User: The target is a TlpA family protein disulfide reductase from Streptomyces.

Target sequence: MKRPCRAAILTAAFATALAGCSAPEEPLRTYRSLPEQPLFRSIRPADRPDAPALAGTSLAGKPLSLADHRGEVVVVNAWASWCGPCRAEAPALNRIQRELGDRGVRVMGINNDTELGDARAFEGDYALGYPSLHDPLGKQFFKLPKGLVNTQGLPFTVFVDRAGKLAGAVSGGVSEEDLEAILGALLKEKSGAG

Starting minibinder: GDNFLTLVALGDRIPVFGDDPPSPDDDEYNFLRPERIEVDDDGIVTITVRADEVDDEDEFNAYVVFYDRDTGILYPRRNRFILEEDLQ

Backbone model:
């Protein structure tokens, strides 16, 4: 409920009836933040490094490479079947791929399960509409620049722009609303030959 | 360093990506213009603003954007802001 604003009324003798023309000053309010975690890390286009060569074998046993998606905005999501927040965000990623795929968005997973069977079971249970690299030793994670994302925990999400550059990252879960905002901004960027 | 810029954007949309450093004059987001803004060592932001900038609400949601001028990295963070006088 809004607090009523009290105007400071300067009243003075007959000669200062004109001083009542002073508009009340808007009150100042002091607020303190209650931060939520984690921070999205965003890199300006001019400062983006090249994405590393994320490539290997998919959960289906087929070759899969980030480089094959040059020209698309790529959402790279690190996950494992045992990871609760990974399970919670999977429907949003699946929906993003389904709804934005024709607009130049590609979702690519990096799975960290030791057992391929566990990864495949999760993929089937959530009907994932995008492929994942199988990376039980975390070798793909080591290719990411230090300081961009915390690779010691899951999930994390890395964004690659259409020029194949690292545009940003989120450590921890990411909401569908934030995904749409980030991807919308990346899709609006001019496609340039560098 | 002293190369961090801190801005506060009202609303639920994450401030992202631009070719220029972020500025309160950027029309894409609803940036506040605080009379005072302070950031402590724990990343807690305290702002003093005109009441009409926030519809004189006791609390509101906003993104805090930390911008590191040396690296060009933006760190938007979702926050709830609460009247300091209501914190005890």
């Amino acid at each position: 409920m809004k607090r009523p604003c009290r105007a400071a009324i300067l009243t003075a003798a007959f000669a200062t009836a004109l001083a009542g023309c002073s508009a009340p000053e808007e009150p100042l309010r002091t607020y303190r933040s209650l931060p939520e975690q984690p921070l999205f890390r965003s890199i300006r286009p001019a400062d983006r490094p090249d994405a590393p060569a994320l490539a290997g074998t998919s959960l289906a046993g087929k070759p899969l490479s980030l480089a094959d998606h040059r020209g698309e905005v790529v959402v790279v999501n690190a996950w494992a079947s045992w990871c609760g927040p990974c399970r919670a965000e999977a429907p949003a990623l699946n929906r993003i791929q389904r709804e934005l795929g024709d607009r130049g968005v590609r979702v690519m997973g990096i799975n960290n399960d030791t057992e391929l069977g566990d990864a495949r079971a999760f993929e089937g249970d959530y009907a994932l509409g995008y492929p994942s690299l199988h990376d039980p030793l975390g070798k793909q994670f080591f290719k990411l620049p230090k300081g961009l994302v915390n690779t010691q925990g899951l999930p994390f999400t890395v964004f690659v722009d259409r020029a194949g550059k690292l545009a940003g990252a989120v450590s921890g879960g990411v909401s569908e609303e934030d995904l749409e905002a980030i991807l919308g901004a990346l899709l609006k960027e001019k496609s340039g030959a560098g | 360093g002293d190369n961090f810029l801190t801005l506060v954007a009202l609303g639920d949309r994450i401030p992202v990506f631009g070719d220029d450093p972020p500025s309160p004059d950027d029309d894409e987001y609803n940036f506040l213009r605080p009379e005072r803004i302070e950031v402590d060592d724990d990343g807690i932001v305290t702002i003093t603003v005109r009441a009409d900038e926030v519809d004189d609400e006791d609390e509101f949601n906003a993104y805090v954007v930390f911008y590191d001028r040396d690296t060009g990295i933006l760190y938007p963070r979702r926050n709830r802001f609460i009247l300091e006088e209501d914190l005890q």

Reply: All structures and binding outcomes here are computed predictions, not measurements.

User: Is a candidate with glutamine in place of the binder's Glu53 predicted to bind more strongly?

Reply: No, it appears comparable. Neither side chain makes steady contact with the target from this loop, so the charge probably matters little. Glu53 stays.

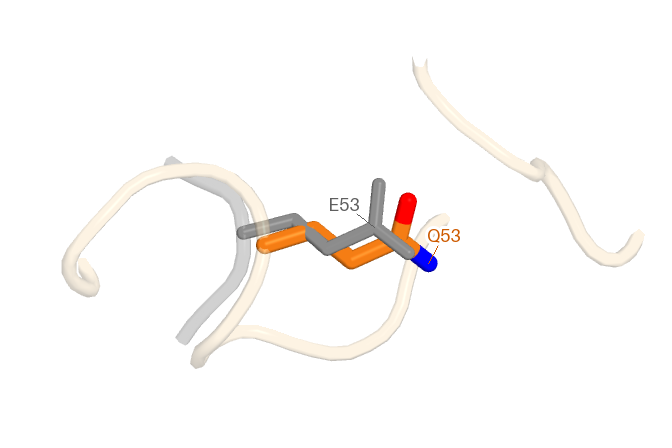
Glutamine in place of Glu53, with old side chains gray, new ones orange and target residues blue, though none is near enough to draw here. In every panel, a dashed line is a polar contact in that particular model; only those that persist from model to model count as bonds in the text.

User: Does phenylalanine in place of Pro76 gain or lose affinity?

Reply: It gains predicted affinity and becomes the working design. This strand position keeps its backbone hydrogen bond and packing with target Phe40, and now reaches Ser42. The added contact may help, as may removing proline, which suits strands poorly.

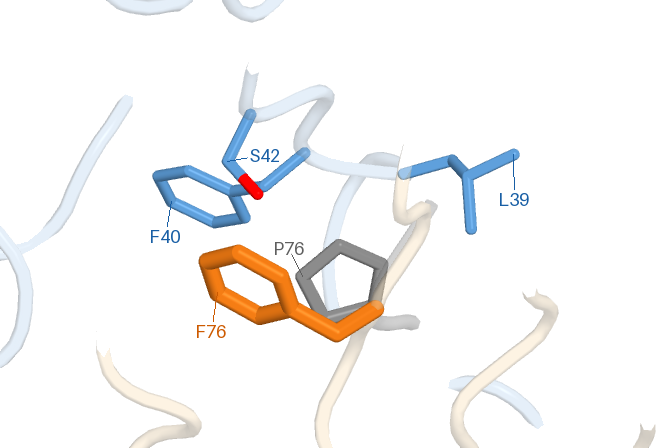
Phenylalanine in place of Pro76, with target Leu39, Phe40 and Ser42.

User: Should I expect leucine in place of Phe17, lysine in place of Glu57 and valine in place of Asn79 to change binding?

Reply: Yes, for the worse in the prediction, so they are dropped. Loop residue 17 remains peripheral, and 57 keeps its backbone hydrogen bond to target Tyr31. Strand residue 79 still meets target Ser33 but loses Leu34. No single replacement can be blamed.

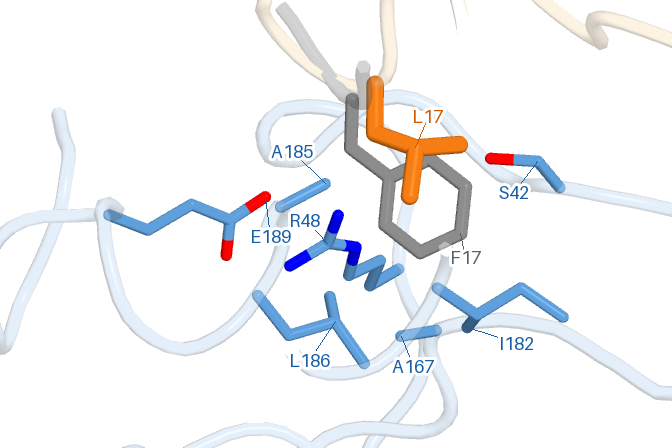
Leucine in place of Phe17, with target residues including Ser42, Ile182 and Leu186.

User: How would tyrosine in place of Thr71 change the interaction?

Reply: It is predicted to weaken it, so Thr71 stays. The loop threonine grazes target Asp47, while tyrosine finds no steady partner. Binder Asp19 also loses its backbone hydrogen bond to target Arg44, suggesting an indirect cost.

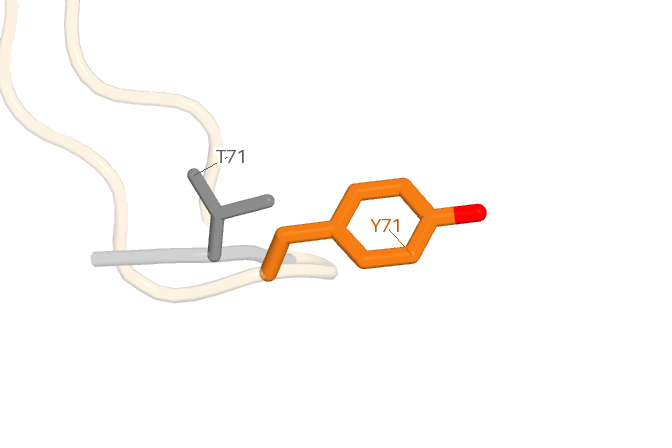
Tyrosine in place of Thr71, with no target residue close enough to draw.

User: What does tyrosine in place of Leu83 do to complex formation?

Reply: It is predicted to leave it unaffected, and Leu83 stays. Both side chains rest against target Arg29 and Tyr31, so this strand position seems to accept a ring without benefiting.

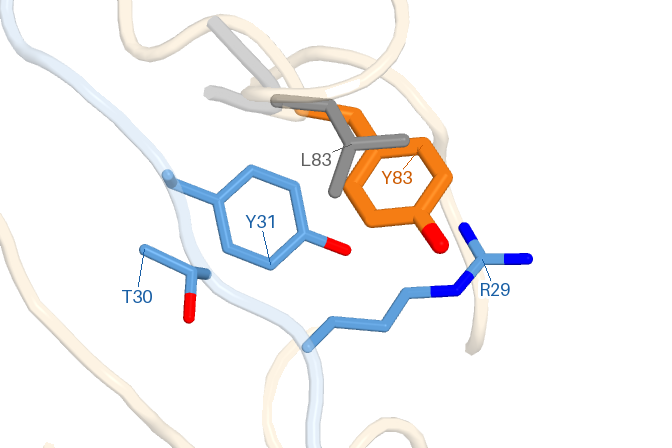
Tyrosine in place of Leu83, with target Arg29, Thr30 and Tyr31.

User: Is a candidate with tyrosine in place of Val49 predicted to bind more strongly?

Reply: No, it appears to bind more weakly and is dropped. Both residues pair backbones with target Arg29 and lean on Tyr31. Binder Arg78 loses its backbone bond to target Glu36, so the bulk may disturb the wider fit.

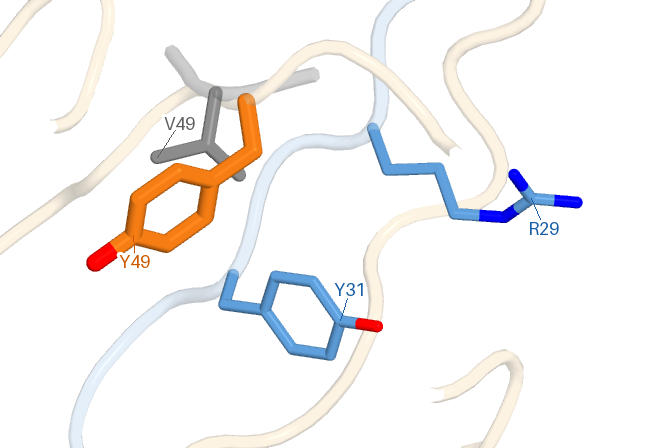
Tyrosine in place of Val49, with target Arg29 and Tyr31.

User: Do proline in place of Asp19 and proline in place of Arg50 gain or lose affinity?

Reply: Neither; predicted affinity is conserved, and the working design stands. Loop residue 19 gives up hydrogen bonds to target Arg44 and Ala46, while strand residue 50 shifts from target Glu26 to Leu28. New packing, including binder Pro21 against target Arg44, may compensate.

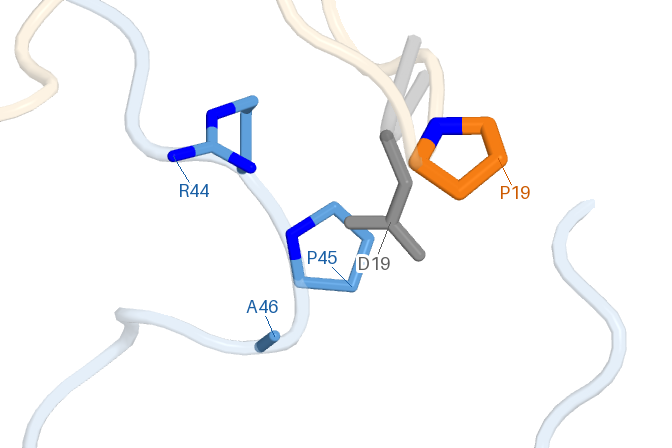
Proline in place of Asp19, with target Arg44, Pro45 and Ala46.

User: Should I expect methionine in place of Thr48, methionine in place of Arg50 and tryptophan in place of Phe76 to leave binding intact?

Reply: No, predicted binding is far worse, and all are dropped. Methionine cannot reproduce Thr48's hydrogen bond to target Thr30, and tryptophan might crowd target Phe40 and Ser42. These are guesses, since the model cannot place this candidate reliably.

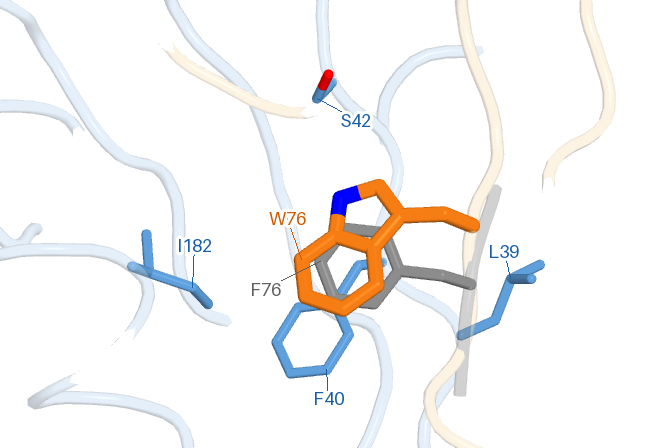
Tryptophan in place of Phe76, with target Leu39, Phe40, Ser42 and Ile182.

User: How would proline in place of Ile73 change the interaction?

Reply: It would weaken the modelled interaction, so Ile73 stays. Isoleucine lies against target Arg41, whereas proline only brushes Ser42 and Arg44. Lost packing and a distorted binder strand are both plausible causes.

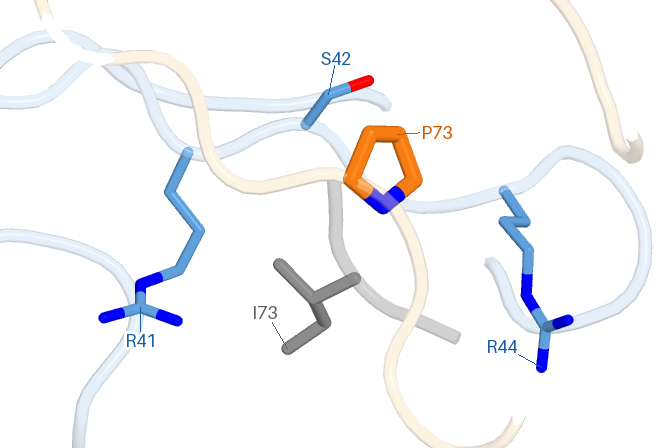
Proline in place of Ile73, with target Arg41, Ser42 and Arg44.

User: What do threonine in place of Asn61 and threonine in place of Phe76 do to complex formation?

Reply: They are predicted to leave it unaffected and are not kept. Strand residue 61 loses only a marginal contact with target Glu36. Thr76 gives up the ring's packing but keeps the backbone bond to target Phe40. Threonine favors strands, so backbone fit may matter more here than aromaticity, though the paired replacement clouds this.

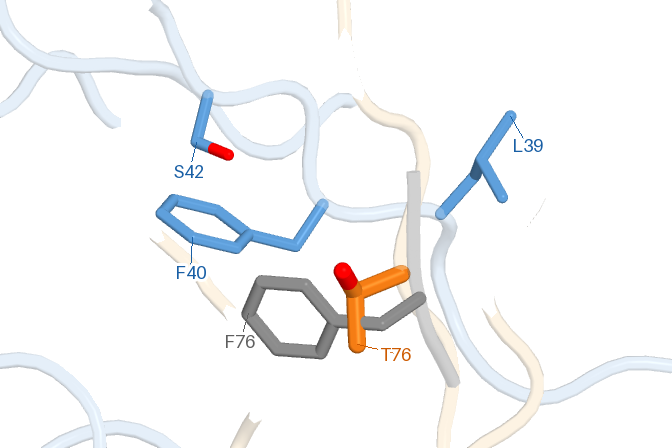
Threonine in place of Phe76, with target Leu39, Phe40 and Ser42.

User: Is a candidate with isoleucine in place of Val49 and tyrosine in place of Phe60 predicted to bind more strongly?

Reply: No, it appears weaker and is dropped. Both strand positions still meet target Tyr31, so their contacts do not explain the loss. Both side chains grow, and space there may be tight.

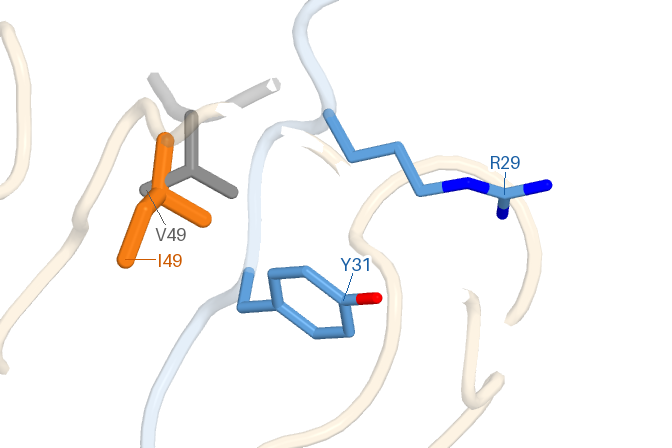
Isoleucine in place of Val49, with target Arg29 and Tyr31.

User: Do phenylalanine in place of Val16, proline in place of Gly18 and valine in place of Ile82 gain or lose affinity?

Reply: They gain predicted affinity, and all enter the working design. Val16 has no steady contact, but Phe16 reaches target Ala181, Ile182 and Ala185, and its backbone bonds to Ser42. Binder Phe17 also settles against the target. Pro18 remains peripheral but may stiffen this loop, while Val82 preserves contacts with target Arg32 and Leu34. Covering the hydrophobic helix face is a plausible explanation, though no replacement is isolated.

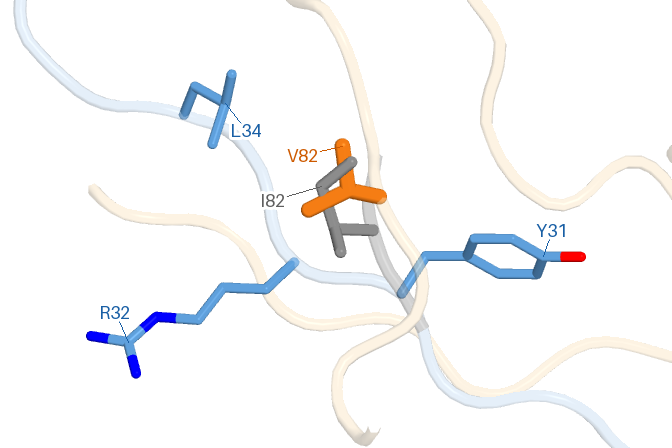
Valine in place of Ile82, with target Tyr31, Arg32 and Leu34.

User: Should I expect methionine in place of Ile14, proline in place of Arg50 and proline in place of Ala51 to change binding?

Reply: Yes, for the worse in the prediction, so none is kept. Met14 gains target Ala181 and Ile182, and Pro50 again shifts to Leu28. Pro51, lacking an amide hydrogen, loses alanine's backbone bond to target Pro27. That is a plausible culprit, since Pro50 is tolerated in an earlier pairing.

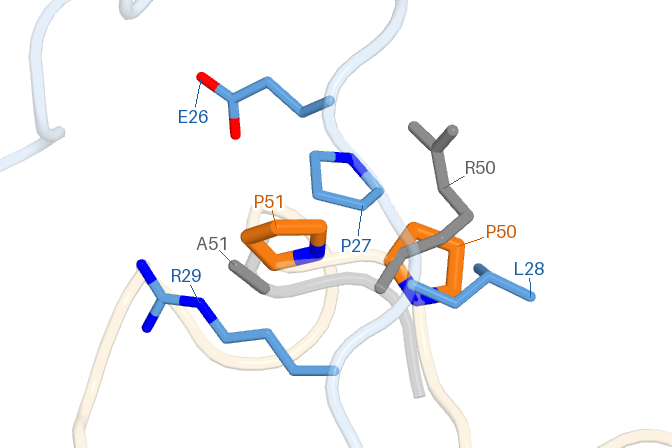
Proline in place of both Ala51 and Arg50, with target Glu26, Pro27, Leu28 and Arg29.

User: How would valine in place of Phe16, glycine in place of Pro18 and proline in place of Phe76 change the interaction?

Reply: They would greatly weaken it in the model and are dropped. Residue 16 trades the target's helix for Phe40, both 16 and 76 lose target Ser42, and 18 stays peripheral. This is the starting design plus Val82, suggesting that Val82 alone does not account for the gains.

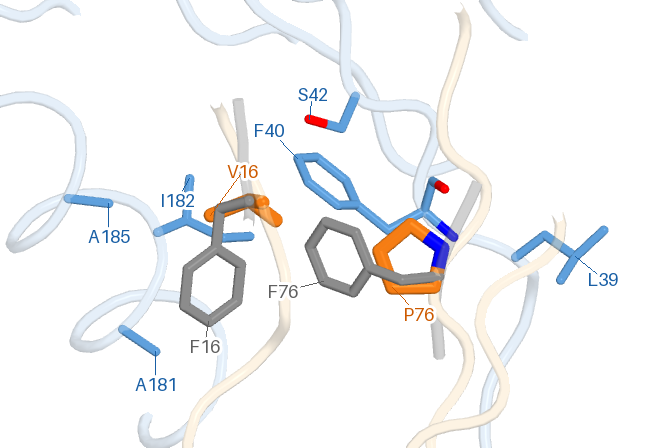
Valine in place of Phe16 and proline in place of Phe76, with target residues including Phe40, Ser42 and Ile182.

User: What does tryptophan in place of Tyr63 do to complex formation?

Reply: It is predicted to disfavor it, so Tyr63 stays. From its strand, tyrosine hydrogen-bonds to target Asp178. Tryptophan lacks the hydroxyl and hardly reaches that carboxylate, which likely explains the loss.

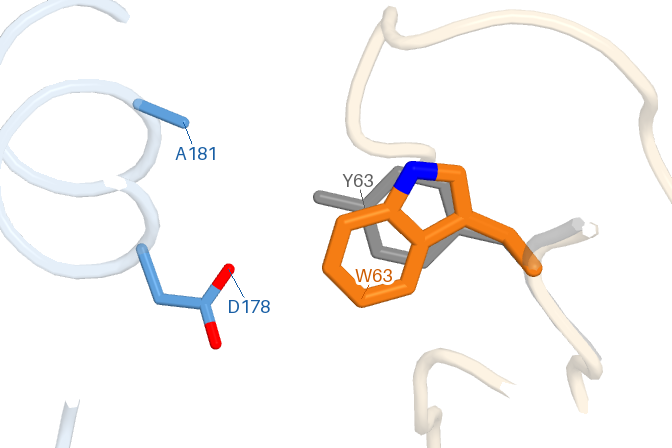
Tryptophan in place of Tyr63, with target Asp178 and Ala181.

User: Is a candidate with glutamine in place of Phe17 and alanine in place of Asp58 predicted to bind more strongly?

Reply: Yes, it appears stronger, and both are kept. Gln17 gives up broad hydrophobic packing but retains target Ala185 and hydrogen-bonds to Glu189. Binder Ile14 now meets target Phe40, Asp178 and Ile182, perhaps compensating. Loop residue 58 only skims target Tyr31 either way, but its contribution cannot be separated.

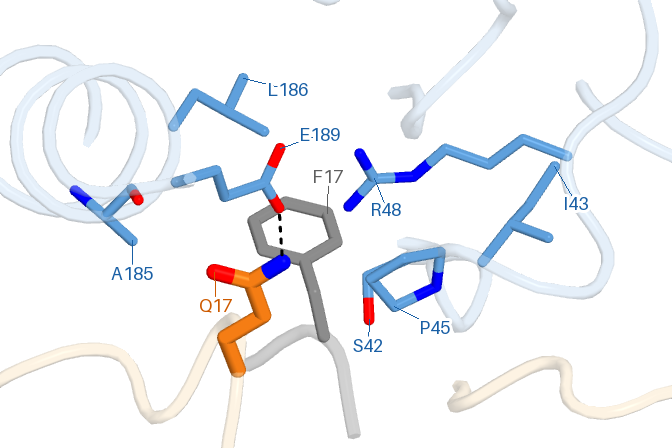
Glutamine in place of Phe17, with target residues including Ala185, Leu186 and Glu189.

User: Which design is best overall, and what does this target want?

Reply: This working design is best, with a confidently modelled interface and far better predicted binding than the start. It carries Phe16, Gln17, Pro18, Ala58, Phe76 and Val82.

Final sequence: GDNFLTLVALGDRIPFQPDDPPSPDDDEYNFLRPERIEVDDDGIVTITVRADEVDDEAEFNAYVVFYDRDTGILYFRRNRFVLEEDLQ

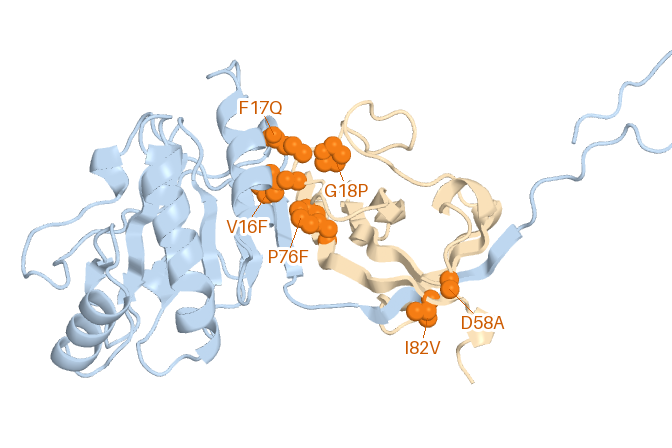
The final complex, with the target pale blue, the binder pale orange and side chains that differ from the start as orange spheres.

The predictions favor backbone pairing along the target's Pro27 to Arg44 stretch, through binder residues 45 to 51 and 72 to 84. They favor compact Val49 and Phe60 at target Tyr31, a strand-friendly residue such as phenylalanine at binder position 76, and Tyr63's hydroxyl at target Asp178. Against the target's helix, they favor hydrophobic Ile14 and Phe16 at Ile182, with polar Gln17 toward Glu189, though that evidence comes from combined replacements.

They disfavor proline at binder positions 73 and 76, and possibly 51, along with tyrosine at 49 or 71 and tryptophan at 63.